Side-chain swaps in a minibinder against FliT

The target is the flagellar protein FliT from Ectothiorhodospira haloalkaliphila.

Target sequence: MGQGVEDVLAAAAELERLARQRITWARRGEWDALVESEARRGELAARIRVDVFEGRDDLGRSLADRLTRIRDLDEELVPLLEQARDELAVELQKVQKKAAGARAYDRTSRGEKG

Starting binder sequence: MNFESDEEKLEAILSVAKAVARSEHPRFRRIAEDLLGLIPELEPYSSRISPEKRRRVLREAEEYFGPEKVEEARRRA

Predicted structure:
């Protein structure tokens, strides 16, 4: 009876550890590590089942709290990824400007100037 | 980010896009789509990127995102 609960809780704990590591990788620009982690992340997420927590309200609440933290960690990752996207768009504009001579495709044109 | 070549910029774009492509978070998916869209803009400048590297990056993009998504991004560029 308790084996299913313990397996889910262990997977959730590892998923949170991975989420924190992914933020570290993003801050360091280690994008390949982020990509390689997706298979492990998916495997861990697939183990999360709430039905094994019937009659275990304290443990179910603990899981819910951890899943909320994991979601919050993913939210912290968003601005790091947006900054990387914006920096890469600027670098592309430099390439286009040098190649085209006169005109550059400015990423800010899509979001309006101003 | 510090880049020594246009090839490194292409790899970085693909790497970041792949890092977020399978997320169900809507903002991650939007970031991945924006980055994938940047890859076709580098094709007009292909003389500055080795053909081998470009083929490898495009092959990886097609494997990861599917050929239809990559082709759609190419047509919009």
């Amino acid at each position: 009876m308790g084996q299913g609960v313990e397996d889910v809780l262990a997977a959730a704990a590892e998923l949170e550890r991975l989420a924190r590591q992914r933020i570290t990788w993003a801050r360091r620009g280690e994008w390949d590590a982020l990509v390689e982690s997706e298979a492990r992340r998916g495997e861990l997420a697939a183990r999360i089942r709430v039905d094994v927590f019937e009659g275990r309200d304290d443990l179910g609440r603990s899981l819910a709290d951890r899943l909320t933290r994991i979601r919050d960690l993913d939210e912290e990752l968003v601005p790091l990824l947006e900054q990387a996207r914006d920096e890469l768009a600027v670098e592309l504009q430099k390439v286009q400007k040098k190649a085209a001579g006169a005109r550059a495709y400015d990423r800010t044109s899509r979001g309006e100037k101003g | 980010m510090n880049f020594e070549s246009d090839e490194e910029k292409l790899e970085a774009i693909l790497s970041v896009a792949k890092a977020v492509a399978r997320s169900e978070h809507p903002r991650f998916r939007r970031i991945a789509e924006d980055l994938l869209g940047l890859i076709p803009e580098l094709e007009p400048y292909s003389s500055r990127i080795s053909p081998e590297k470009r083929r490898r990056v495009l092959r990886e993009a097609e494997e990861y995102f599917g050929p239809e998504k990559v082709e759609e991004a190419r047509r919009r560029a």

All structures and binding outcomes described here are computed predictions, not measurements.

Round 1 applies L35E/R48Y to the starting binder, which serves as the working design. Binder L35, in helix 2, lies against target R85, while loop residue R48 only grazes target V95. Predicted binding is reduced, and the pair is dropped. The variant has no reliable pose to inspect. A charge at 35 may disturb nonpolar packing along the arginine's stem, but the tyrosine could also be responsible.

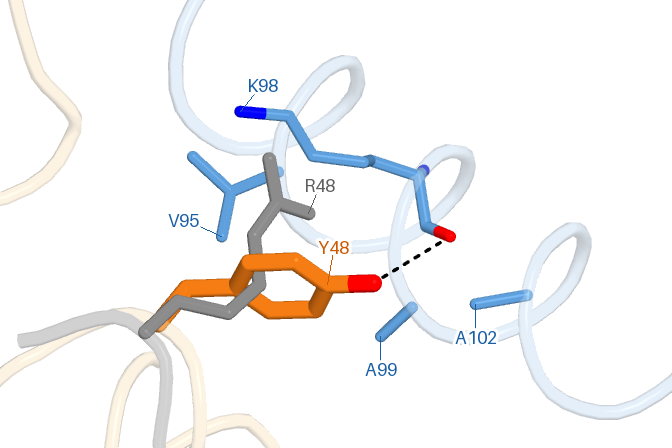
R48Y near target V95, K98 and A99, with the old side chain gray, the new one orange and target residues blue. Each close-up shows one of several predicted models, with close polar atoms joined by dashes; the text goes by what most predictions agree on, which may be fewer bonds.

Round 2 tests V20T/H25N. Binder V20, in helix 1, touches target L81, and loop residue H25 hydrogen-bonds to target E75 while resting on E75 and V78. The predicted effect is positive, and both swaps enter the working design. T20 still meets L81, and N25 keeps the hydrogen bond without the packing. Threonine preserves valine's branched shape and asparagine remains a hydrogen-bond donor, which may explain their tolerance, though not the gain.

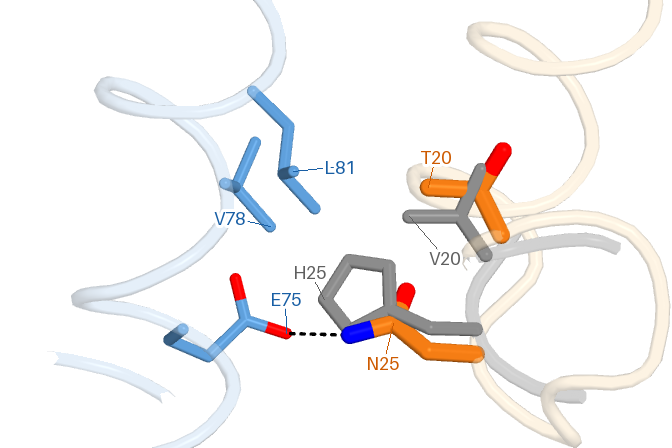
V20T/H25N beside target E75, V78 and L81.

Round 3 introduces M1E/D6T. Binder M1 lies across target W31, A84, E87 and L88, and D6, in helix 1, touches target V95. The pair is predicted to be deleterious and is set aside. No dependable pose emerges. Glutamate plausibly suits this largely nonpolar patch poorly, especially beside the acidic E87, although its effect cannot be separated from that of D6T.

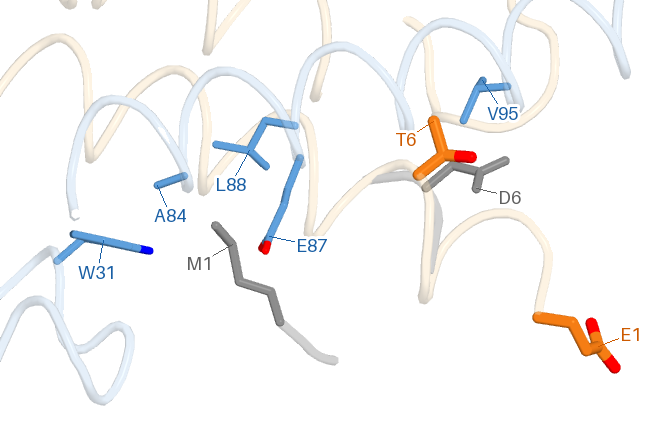
M1E/D6T laid onto the earlier design's pose, with target W31, A84, E87, L88 and V95.

Round 4 makes the single swap L38M in helix 2, where the leucine contacts target A89. Predicted binding is improved, and M38 is carried forward. The methionine reaches target L92 as well as A89; binder E41 also regains contact with L92, while I13 loses it. A longer, flexible, nonpolar side chain probably fits this stretch of the target helix more closely.

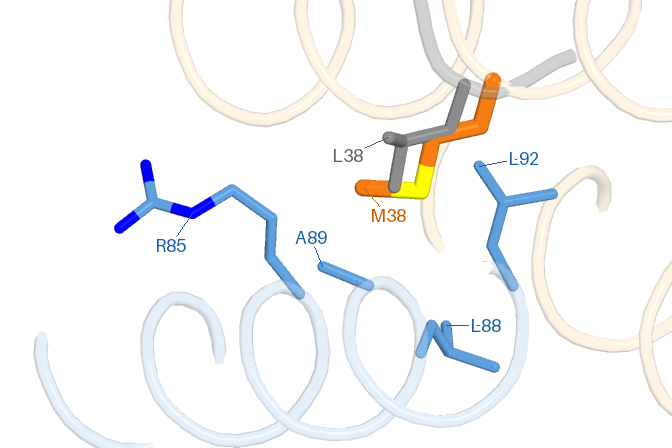
L38M with target R85, L88, A89 and L92.

In round 5 the swaps are R27Q/M38R. Binder R27, in helix 2, forms a salt bridge with target E82 and leans on V78, while M38 covers target A89 and L92. The predicted effect is strongly negative, so the working design stands. The variant cannot be placed with confidence. Losing a charge pair and bringing a charge onto a nonpolar surface are both plausible causes.

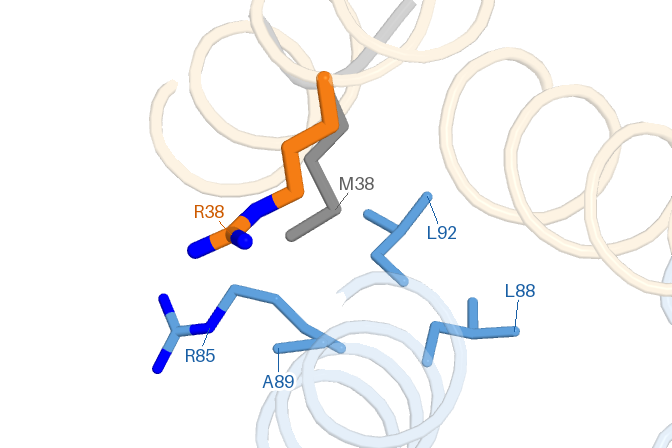
M38R with target R85, L88, A89 and L92.

Round 6 alters helix 1 with D6S/S15N. Binder D6 touches target V95, and S15 rests on target W31. The swaps are predicted to diminish binding and are not kept. S6 makes no lasting target contact, whereas N15 stays on W31 and binder A12 picks up target L88. The lost V95 contact may matter, but so may asparagine's modest helix propensity.

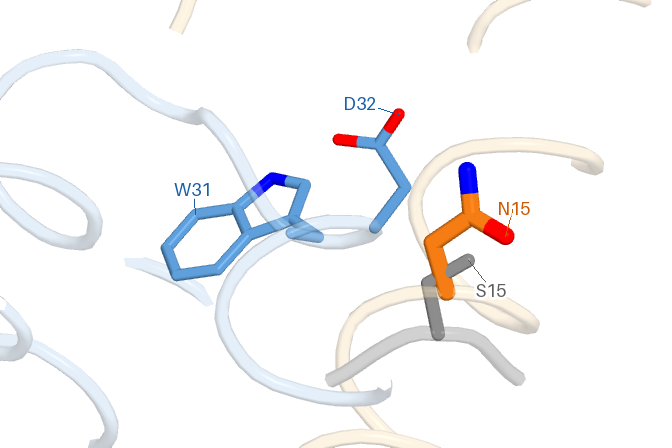
S15N near target W31 and D32.

Round 7 pairs two helix 2 swaps, F28E/P40M. Binder F28 sits against target D74, L77, V78 and L81, and P40 has no persistent target contact. Predicted binding is greatly improved, and both swaps join the working design. E28 retains only L81, and M40 stays clear of the target, so the contacts do not account for the gain. Removing a proline may steady the helix, or the site may prefer glutamate to a bulky ring; neither swap is tested alone.

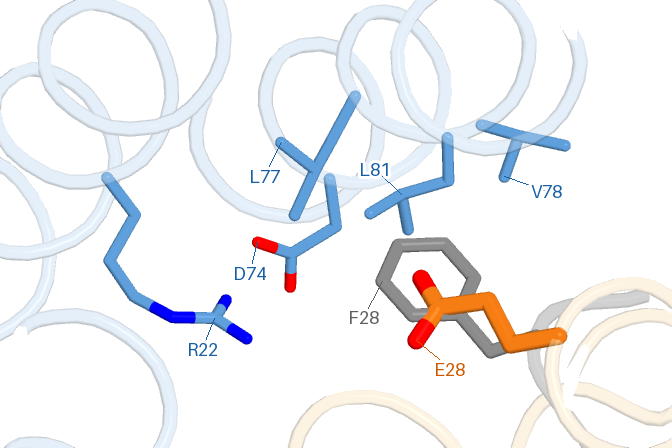
F28E among target R22, D74, L77, V78 and L81.

Round 8 tries A19Q/E28D. Binder A19, in helix 1, contacts target L34, and E28 contacts target L81. The combination is predicted to be strongly deleterious and is discarded. Q19 keeps L34, reaches L81 and hydrogen-bonds to target E38, but D28 only brushes V78 and L81, and binder D6 leaves target V95. Aspartate's shorter reach and lower helix propensity may outweigh the added contacts, or glutamine may crowd the interface.

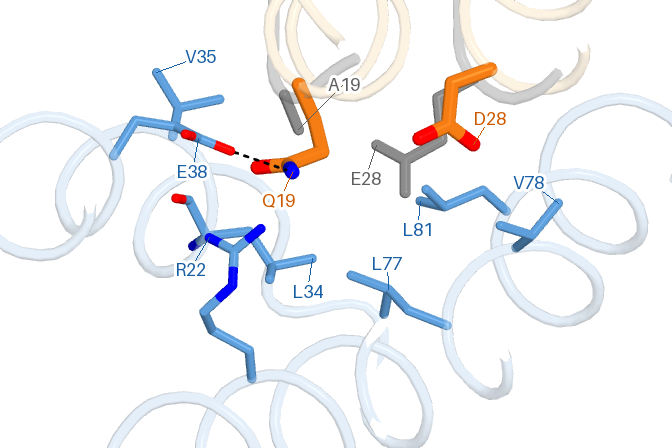
A19Q/E28D with target L34, E38, V78 and L81.

Round 9 examines I31Y alone. Binder I31, in helix 2, nestles against target L81, E82 and R85. This swap is predicted to diminish binding sharply, and isoleucine stays. No trustworthy pose is obtained, but the likely reading is that a site fitted to a compact aliphatic side chain cannot accommodate a large ring with a polar tip.

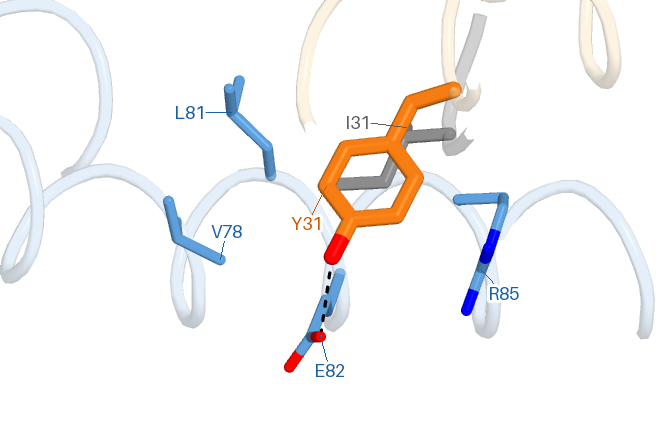
I31Y with target V78, L81, E82 and R85.

Round 10 returns to helix 1 with S15G/V16T. Binder S15 touches target W31 and hydrogen-bonds to D32, while V16 lies against target W31 and L88. Predicted binding is essentially unchanged, and neither swap is adopted. G15 loses the D32 bond, and T16 gives up L88 but hydrogen-bonds to W31. Farther away, binder E43 forms a salt bridge with target R103 and binder L42 leaves target L92. The gains and losses may roughly cancel.

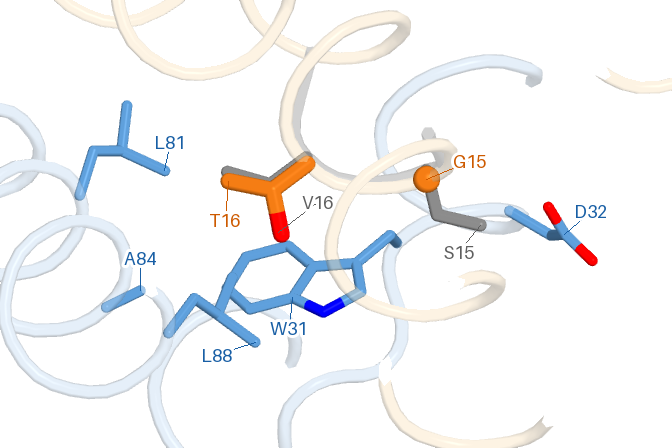
S15G/V16T near target W31, D32 and L88.

Round 11 makes the swap A19V, at the binder alanine that meets target L34. It is predicted to be neutral, so A19 remains. The valine touches the same leucine, and binder E28 adds a contact with target V78. The site seems to have room for a slightly larger nonpolar group without rewarding it.

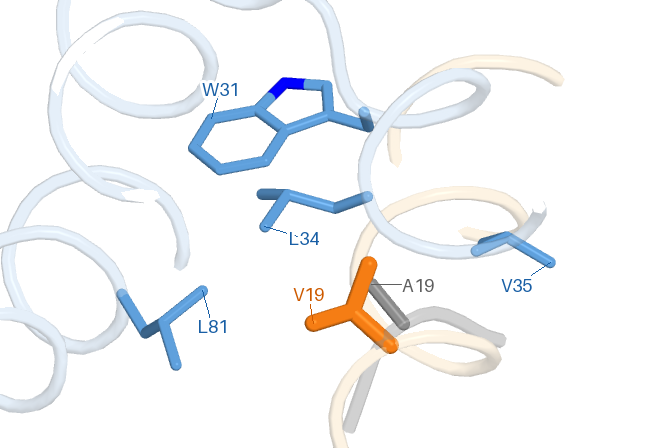
A19V beside target W31, L34, V35 and L81.

Round 12 combines K9I/R48L. Binder K9, in helix 1, lies along target E91 and V95 and forms a salt bridge with E91; R48 sits against the like-charged target K98. The predicted effect is negligible, and the working design is retained. I9 touches E91 without the bridge, L48 skims target A99, and binder D6 now pairs with K98. Relief of the repulsion and the new charge pair may offset the lost bridge.

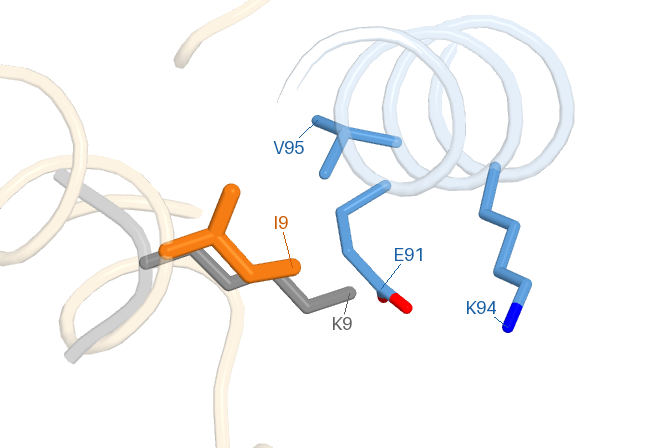
K9I near target E91, K94 and V95.

Round 13 applies D6E/K18S to helix 1, where D6 contacts target V95 and K18 contacts target V35. Predicted binding is markedly reduced, and the pair is rejected. Both new residues only graze those valines. Serine lacks the hydrocarbon stem that lysine lays on V35, and the longer glutamate may sit differently from aspartate, but these small changes do not clearly explain so large a drop.

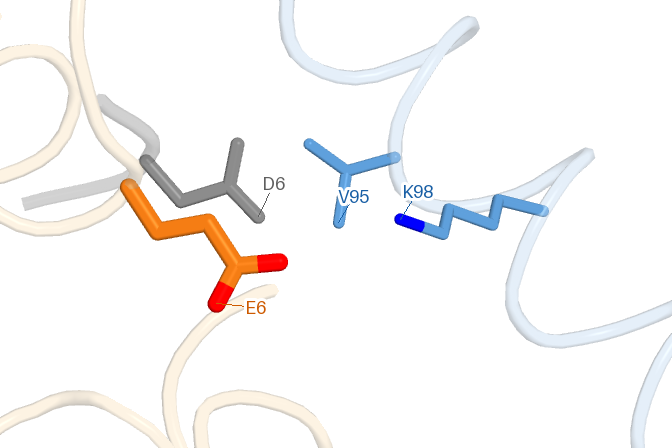
D6E near target V95 and K98.

Round 14 tests R27V/E28D. Binder R27 now forms salt bridges with target E75 and E82 and touches V78, while E28 rests on target L81. The predicted effect is heavily negative, and neither swap is kept. V27 holds on to V78 but cannot pair with the glutamates, and D28 again makes only glancing contact. Together with rounds 5 and 8, this suggests that both the charge at 27 and the side-chain length at 28 matter, although neither is isolated.

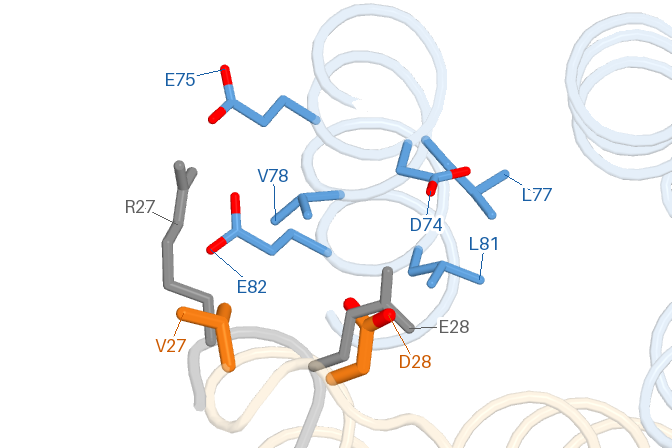
R27V/E28D with target E75, V78, L81 and E82.

Round 15 introduces K9H/Y45S. Binder K9 has its salt bridge with target E91 and its contact with V95, and loop residue Y45 spreads over target V95, Q96 and A99. Predicted binding stays about level, leaving the working design as it is. H9 hydrogen-bonds to the backbone of target L88 and touches E91 and L92, while S45 scarcely reaches V95 and A99. The histidine may compensate for the losses, or the original contacts may contribute little.

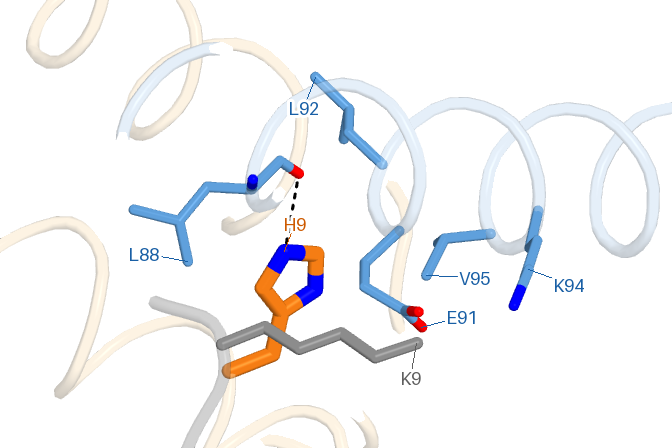
K9H with target L88, E91, L92 and V95.

Round 16 makes the swaps K18L/M38Q. Binder K18 lies on target V35, and M38 by now spans target R85, L88, A89 and L92. The pair is predicted to diminish binding substantially and is not carried forward. L18 still meets V35, whereas Q38 keeps only A89 and L92. A polar amide probably suits this patch less well than methionine, in keeping with rounds 4 and 5, though losing K18 may also contribute.

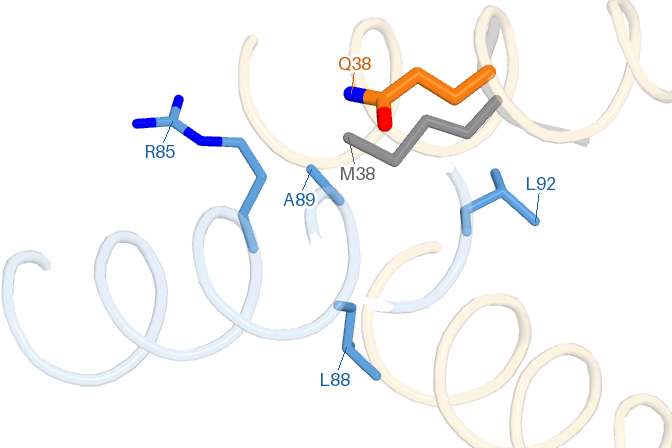
M38Q with target R85, L88, A89 and L92.

The best design overall comes from round 7 and carries V20T/H25N/F28E/L38M/P40M. Its modelled interface is confident, and its predicted binding is greatly improved over the start.

Final binder sequence: MNFESDEEKLEAILSVAKATARSENPRERRIAEDLLGMIMELEPYSSRISPEKRRRVLREAEEYFGPEKVEEARRRA

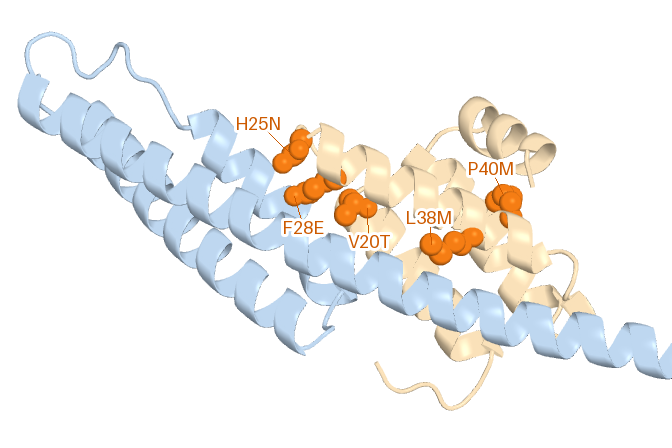
The final complex, with the target pale blue, the binder pale orange and side chains that differ from the start as orange spheres.

The predictions favor a binder whose helix 2 follows the target helix from E75 to L92. The clearest preferences, each from a single swap, are isoleucine over tyrosine at binder position 31, against target L81, E82 and R85, and methionine over leucine at 38, against target A89 and L92. Paired swaps give weaker support to arginine at 27 facing target E75 and E82, glutamate at 28 together with methionine in place of proline at 40, and threonine at 20 together with asparagine at 25. They also favor keeping binder M1 and L35 nonpolar and leaving D6 and K18 in place, on target V95 and V35. Position 19 accepts alanine or valine against target L34, and positions 9, 15, 16, 45 and 48 tolerate some paired changes without predicted gain. The changes to avoid are a bulky ring at 31 and, less certainly, a polar or charged group at 38, loss of the positive charge at 27, and aspartate at 28.